User: What is the target, and where does the binder sit on it?

Expert: It is a YugN-like family protein, possibly just one domain of it. The site combines beta strands with neighbouring loops and offers aromatic, polar and charged side chains. All structures and outcomes here come from a structural model: they are plausible predictions, unverified by experiment.

User: Here is the target sequence: MIFENTGLVGLQSDLLYLDESAEKAGFIRWQWEYYRATYDCKIEDSAGGGDYFLRVNTRAVEGKLEKPDAVLAIEAVYLGKATFPHGLEYESSVPQTVLNTAGERILELKRLLEA

And here is the starting design, a 69-residue minibinder: QVSLAGVEIREDGEPIAYVDKNFFDAAEFDEDGILRFNNRVELPDGTIAVYHIVFRLEDDEVRVISVER

Predicted structure:
């Protein structure tokens, strides 16, 4: 599912601060190249229904990801169910407990990036 | 390998990562059609490796030409 109205889309940070803030909020930089990075937060369904990833997509608006002072902007936030060893699907309904955890992680990341 | 949803990355026949199509939508392949890409993978022993993947854009298809850690 796509998370809309999170307050994250459009926030900017340098790469060093973004990596640190994401880690504090439970995310890890998962996939990246010179101009884009994906940050994932794994959320386990406590009822044993599988794993979900809260994914934050970013793009470089200044510099390249090889530099800690590159400036990244958040472009999208979405939540997917793990369906392949390393893939996601976005069509399934999401358990309320997973939605609650995702909301907490989003708010924490937003708080850190707005500090 | 090209799909509507993205590209699956394999090492020795084993899938290790999946890259969404939307990641490639704004990707900037160089003048030779090359994109250098990094993907974090948790290994079976619990350690974390970063794989370095090289993509090539060929005739509107994204092809994996190397996978190294």
């Amino acid at each position: 599912m796509i998370f809309e109205n999170t307050g994250l889309v459009g926030l900017q940070s340098d790469l060093l601060y973004l990596d640190e803030s994401a880690e504090k909020a439970g995310f890890i930089r998962w996939q990246w190249e010179y101009y884009r990075a994906t940050y994932d937060c794994k959320i386990e369904d406590s009822a044993g229904g599988g794993d979900y990833f809260l994914r934050v997509n970013t793009r470089a608006v200044e510099g390249k990801l090889e530099k800690p002072d590159a400036v990244l902007a958040i472009e999208a936030v979405y939540l997917g169910k793990a369906t392949f060893p390393h893939g996601l699907e976005y069509e399934s309904s999401v358990p309320q407990t997973v939605l609650n955890t995702a909301g907490e992680r989003i708010l924490e990341l937003k708080r850190l990036l707005e500090a | 390998q090209v799909s509507l949803a993205g590209v699956e990355i394999r090492e020795d026949g084993e899938p290790i990562a999946y890259v969404d199509k939307n990641f490639f939508d704004a990707a900037e392949f160089d003048e030779d059609g090359i994109l250098r890409f990094n993907n974090r993978v948790e290994l079976p022993d619990g350690t974390i490796a970063v794989y370095h993947i090289v993509f090539r854009l060929e005739d509107d298809e994204v092809r994996v030409i190397s996978v190294e850690r």

The first step puts alanine in place of the binder's Asn22. What happens?

Expert: Predicted binding is essentially unchanged, so the starting design remains the current lead. This loop asparagine only grazes the target's Arg36 and Tyr78, and alanine makes no lasting contact. There seems to be little to lose here.

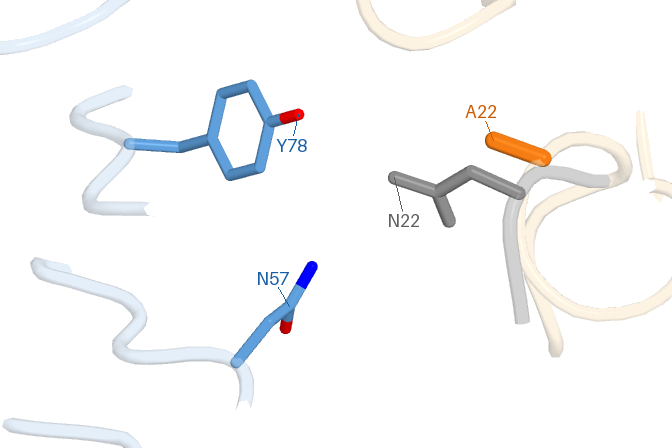
Alanine in place of Asn22 near the target's Asn57 and Tyr78, with the old side chain gray, the new one orange and target residues blue. Dashes in these pictures mark polar contacts in a single prediction; the description keeps to bonds found in a majority of the models.

User: What about tyrosine in place of Arg40?

Expert: The design is predicted to bind far more weakly, and the replacement is dropped. Arg40, in the binder's third strand, lies against the target's Ile28 and Trp30, hydrogen-bonds to the backbone of Arg29 and pairs backbone to backbone with Trp30. With tyrosine, the model finds no reliable placement. A rigid ring probably cannot copy arginine's flexible reach and hydrogen-bonding tip.

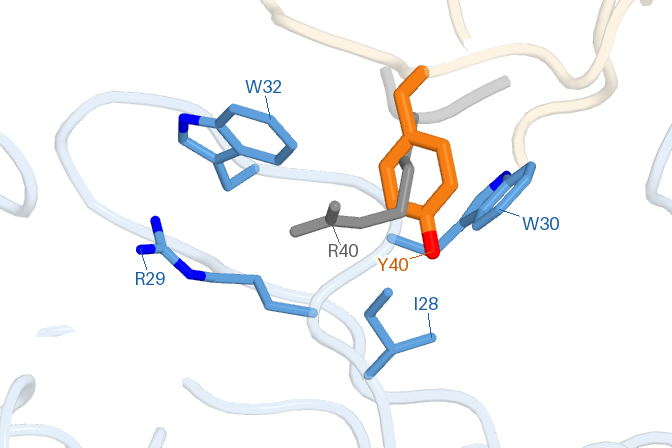
Tyrosine in place of Arg40, with the target's Ile28, Arg29, Trp30 and Trp32.

User: And arginine in place of Phe23?

Expert: Tighter binding is predicted, making this the current lead. The loop phenylalanine rests against the target's Gln31, Trp32, Glu33 and Arg36. Arginine forms a salt bridge with Glu33 and hydrogen-bonds to Thr38 and the Arg36 backbone, while the binder's Asp25 gains a salt bridge to Arg36. These polar links apparently outweigh having two positive side chains close together.

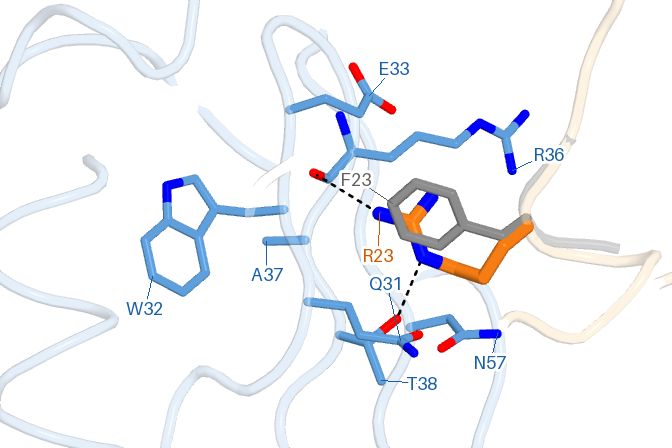
Arginine in place of Phe23, with target residues including Glu33, Arg36 and Thr38.

User: Next come isoleucine in place of Phe37, alanine in place of Arg40, aspartate in place of Glu42 and isoleucine in place of Val50. How do they fare?

Expert: Together they are predicted to weaken binding, and none is kept. Ile37 loses the target's Glu33. Ala40 preserves the backbone pairing with Trp30 but gives up Ile28, Arg29 and Trp32. The shorter Asp42 loses a salt bridge to the target's Lys42, while Ile50 still meets Trp32. Lost reach may be the theme, though no single replacement can be blamed.

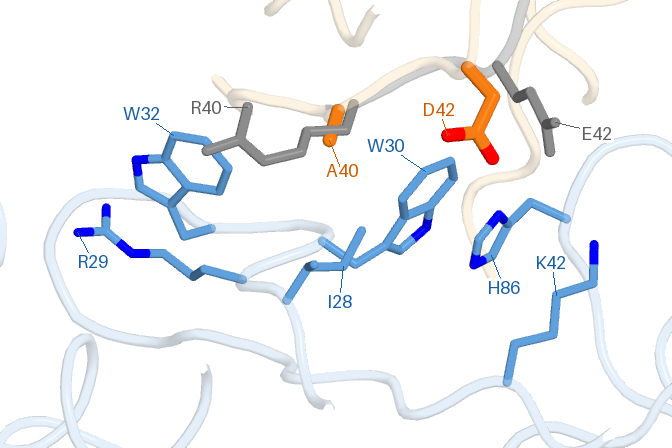
Alanine in place of Arg40 and aspartate in place of Glu42, with target residues including Ile28, Trp30 and Lys42.

User: What does glutamate in place of Asn22 do?

Expert: The model predicts weaker binding, so the current lead stands. Glutamate finds no lasting partner, and despite some new contacts nearby, the binder's Asp25 loses its salt bridge to the target's Arg36. Since alanine is tolerated, the added charge may be unsettling an already acidic loop.

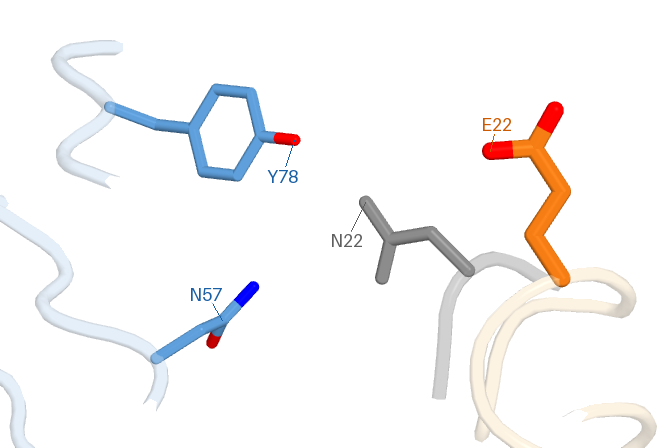
Glutamate in place of Asn22, with the target's Asn57 and Tyr78.

User: Now take isoleucine in place of Val7, valine in place of Pro15, phenylalanine in place of Arg23 and proline in place of Ala27.

Expert: This combination is predicted to bind more tightly and becomes the current lead. The binder settles into a shifted position. The restored Phe23 gives up the Glu33 salt bridge but now nestles against the target's Arg36, Thr38, Asn57 and Thr58. The binder's Asp20 gains contacts with Gln31 and Arg55. Ile7 stays off the interface, Val15 keeps only Pro85 of two target neighbours, and Pro27 just brushes Arg36. Proline might stiffen the loop helpfully, but the credit belongs to the group.

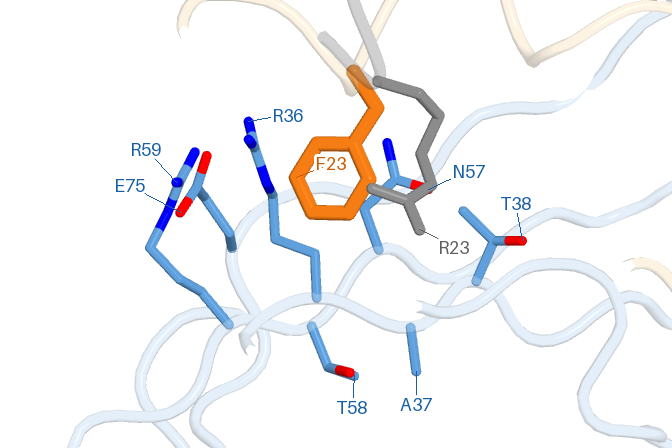
Phenylalanine in place of Arg23, with target residues including Arg36, Thr38, Asn57 and Thr58.

User: How about tryptophan in place of Ala26?

Expert: Predicted binding becomes much weaker, and alanine stays. Either side chain only skims the target's Arg36, but with tryptophan the binder moves: its Tyr18 loses a backbone hydrogen bond to Gln31, Asp20 loses its close fit against Arg55, and Asn22 leaves Tyr78. Perhaps the loop cannot hold so much bulk in its present shape.

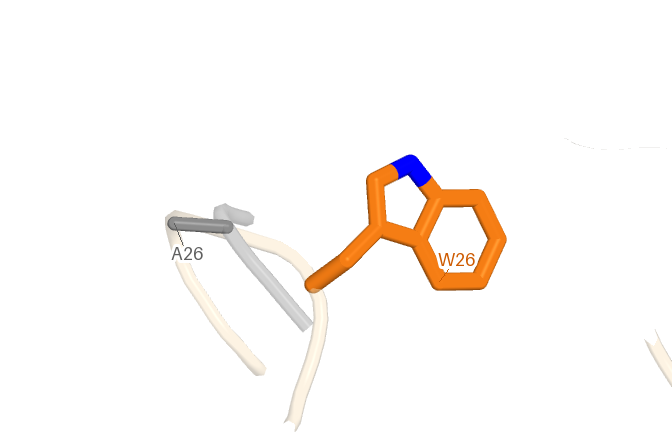
Tryptophan in place of Ala26, with the old binder laid onto the new pose and no target residue near enough to draw.

User: And threonine in place of Phe24, phenylalanine in place of Ile34, isoleucine in place of Phe37 and arginine in place of Asn39?

Expert: The set is predicted to bind far more weakly and is discarded. Phe24 covers the target's Gln31, Glu33, Arg36 and Thr38, whereas threonine hardly reaches Arg36. Arg39 lacks asparagine's hydrogen bond to Gln31, and as the binder slips, its Tyr18 and Asp20 lose theirs too. Ile37 keeps its neighbours, and position 34 contributes little contact either way. The losses around Gln31 are a plausible cause, but the replacements cannot be separated.

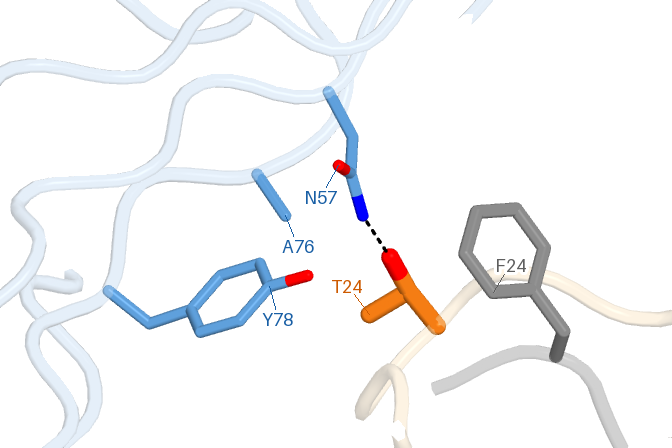
Threonine in place of Phe24, with the old binder laid onto the new pose and the target's Asn57, Ala76 and Tyr78.

User: What follows from serine in place of Leu35?

Expert: A large drop in predicted affinity, so leucine stays. From the third strand, Leu35 leans on the target's Glu33 and Tyr34. Serine scarcely reaches Glu33, and the binder shifts, losing the bond from its Tyr18 to Gln31. Leucine's nonpolar surface probably helps seat this strand.

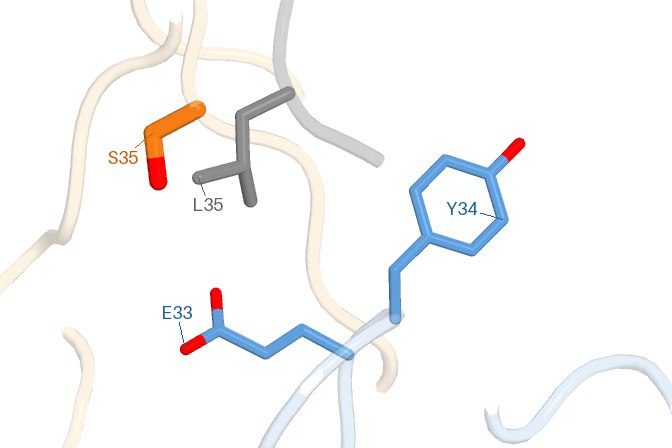
Serine in place of Leu35, with the target's Glu33 and Tyr34.

User: Suppose we put tyrosine in place of Phe23, phenylalanine in place of Pro27, lysine in place of Arg40 and alanine in place of Val50.

Expert: Much weaker binding is expected, and the current lead is retained. The binder docks differently, with Tyr23 meeting the target's Gln31 instead of the patch around Thr38 and Asn57. Phe27 remains marginal, Lys40 keeps most of arginine's contacts, and Ala50 still touches Trp32. The contacts change most at position 23, though that could be either cause or consequence.

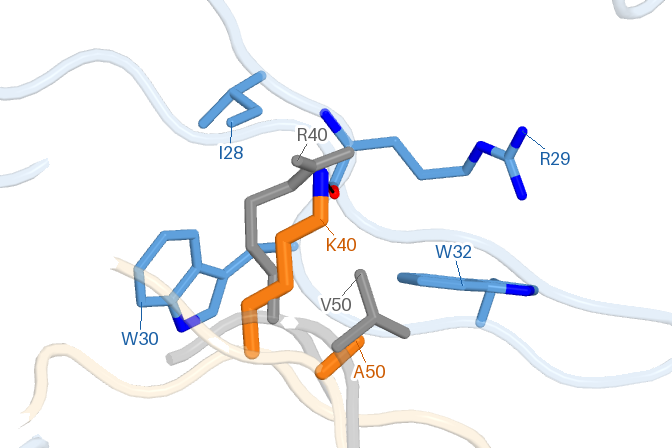
Lysine in place of Arg40 and alanine in place of Val50, with the target's Ile28, Arg29, Trp30 and Trp32.

User: What about aspartate in place of Pro27 alone?

Expert: That is predicted to bind far more weakly, so proline is kept. Proline only brushes the target's Arg36, and aspartate makes no lasting contact. Yet the binder moves, its Asp20 loses the salt bridge to Arg55, and its Glu28 approaches the similarly charged Glu33. The effect is probably indirect, through a looser or more acidic loop.

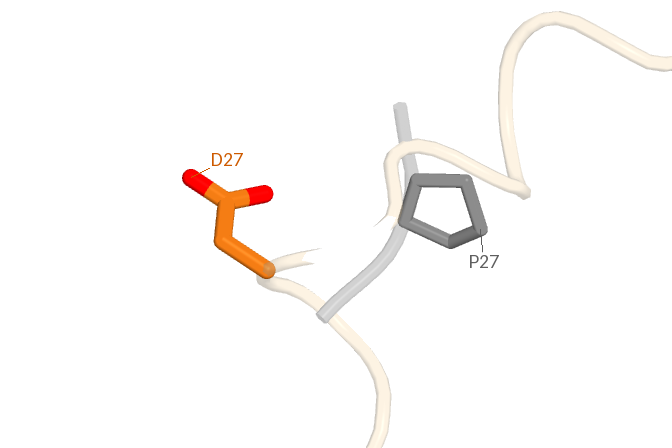
Aspartate in place of Pro27, with the old binder laid onto the new pose and no target residue within drawing range.

User: And valine in place of Ala26?

Expert: It makes no appreciable difference to predicted binding, and the current lead stands. A faint contact with the target's Arg36 becomes a faint one with Glu33, and a few neighbouring hydrogen bonds disappear without evident cost. The position seems to accept modest growth, though not tryptophan.

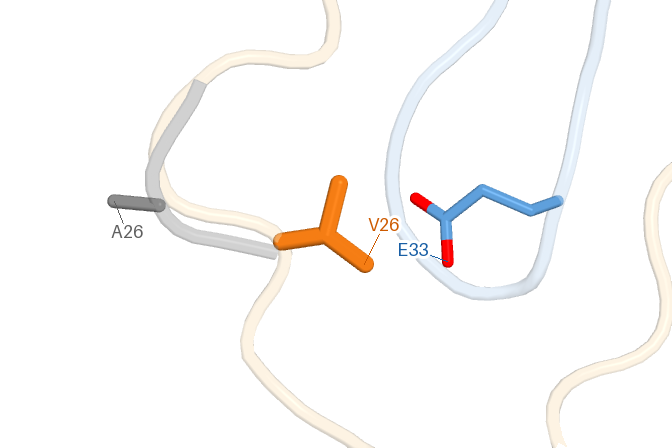
Valine in place of Ala26, with the target's Glu33.

User: How does glutamate in place of Leu35 fare?

Expert: Binding is predicted to be much weaker, and the replacement is rejected. Glutamate trades leucine's contacts with the target's Glu33 and Tyr34 for a salt bridge to Arg36, in a different docking arrangement. As with serine, losing nonpolar contact may be the problem, and the new salt bridge does not make up for it.

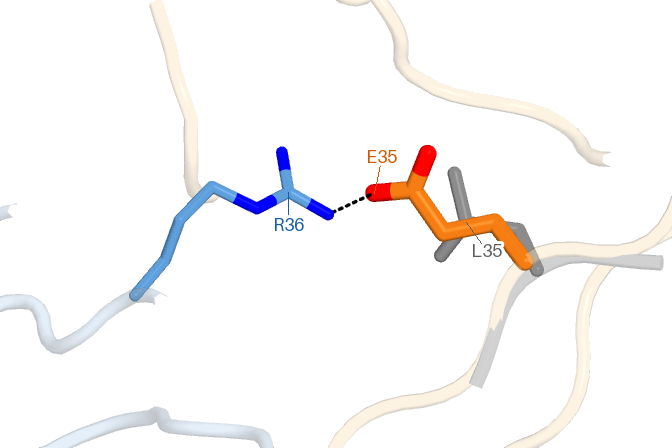
Glutamate in place of Leu35, with the old binder laid onto the new pose and the target's Arg36.

User: Consider leucine in place of Tyr18, with isoleucine in place of each of Phe23, Pro27 and Phe37.

Expert: Predicted affinity falls sharply, and none is carried forward. The binder sits differently: Leu18 touches the target's His86 but lacks the backbone bond to Gln31, Ile23 only grazes Arg55, and Ile37 loses Glu33. Ile27 does gain Gln31, Glu33 and Arg36. Removing three aromatic rings together may sacrifice too much broad, flat contact.

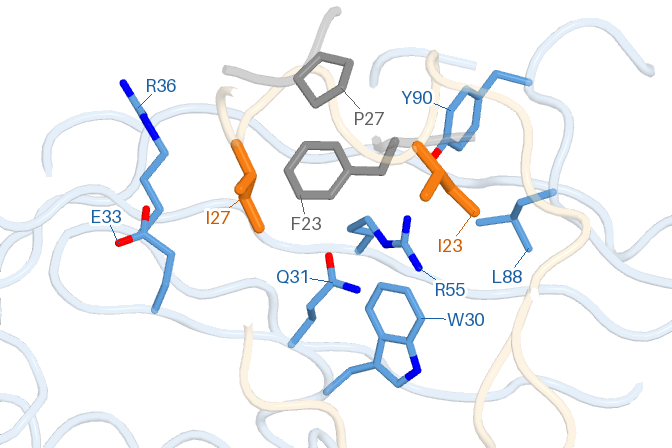
Isoleucine in place of both Phe23 and Pro27, with target residues including Gln31, Glu33, Arg36 and Arg55.

User: What happens with methionine in place of Val50?

Expert: The design is predicted to bind more tightly and becomes the current lead. Both side chains, in the fourth strand, touch the target's Trp32, so the contacts alone do not explain the gain. Longer, flexible methionine may fit the ring more snugly. Elsewhere, the binder's Tyr18 moves from Pro85 to His86 and Gly87, and Asp20 takes over from Asn22 in hydrogen-bonding to the target's Tyr90.

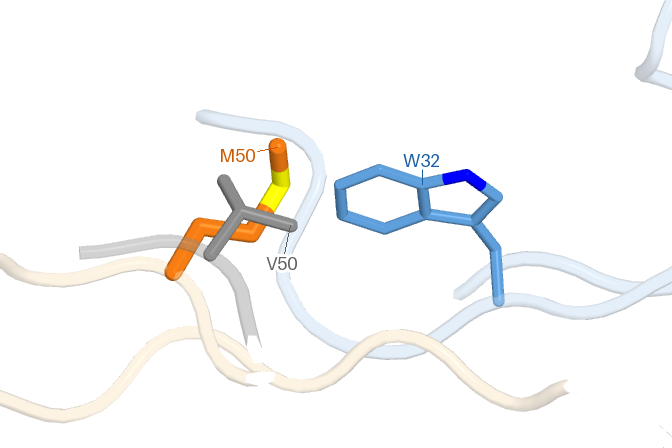
Methionine in place of Val50, with the target's Trp32.

User: And glutamine in place of Leu35?

Expert: Far weaker binding is predicted, so leucine remains. Where leucine rests on the target's Glu33 and Tyr34, glutamine leaves the model without a dependable complex. It is uncharged and close to leucine in size, which suggests that polarity is what it, serine and glutamate have against them.

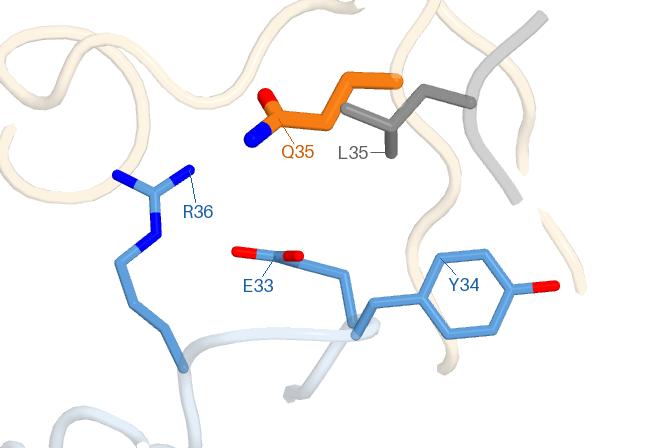
Glutamine in place of Leu35, with the target's Glu33, Tyr34 and Arg36.

User: Which design comes out best overall?

Expert: The one carrying Ile7, Val15, Pro27 and Met50, with the original Phe23 restored. It is predicted to bind far more tightly than the start, and its interface is modelled with confidence.

Its sequence is: QVSLAGIEIREDGEVIAYVDKNFFDAPEFDEDGILRFNNRVELPDGTIAMYHIVFRLEDDEVRVISVER

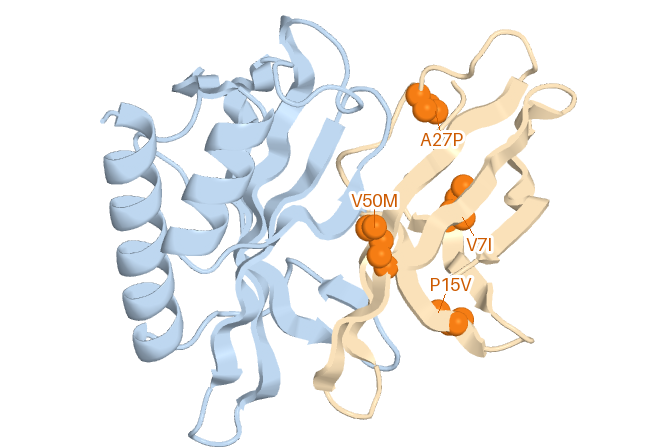
The whole final complex, with the target pale blue, the binder pale orange and side chains that differ from the start as orange spheres.

User: So what does this target want from a binder?

Expert: The predictions favor a strand that pairs with the target's backbone at Trp30 and Trp32, through binder positions 40 and 38. Around that pairing, they favor long, hydrogen-bonding Arg40 beside Ile28 and Arg29, nonpolar Leu35 against Glu33 and Tyr34, and flexible Met50 on Trp32.

In the binder's loop, the favored arrangement has Pro27, Phe23 against the target's Thr38 and Asn57, and salt bridges from Asp20 to Arg55 and Asp25 to Arg36. Arginine also serves at 23 in the earlier loop. The binder's Tyr18, Phe24, Phe37 and Asn39 surround the target's Gln31, and its Glu42 pairs with Lys42, although these are only ever changed in groups.

The predictions argue against polar side chains at binder position 35, tyrosine at 40, tryptophan at 26, and added negative charge at 22 or 27. Even positions that hardly touch the target deserve care, since they appear to shape the loop that does.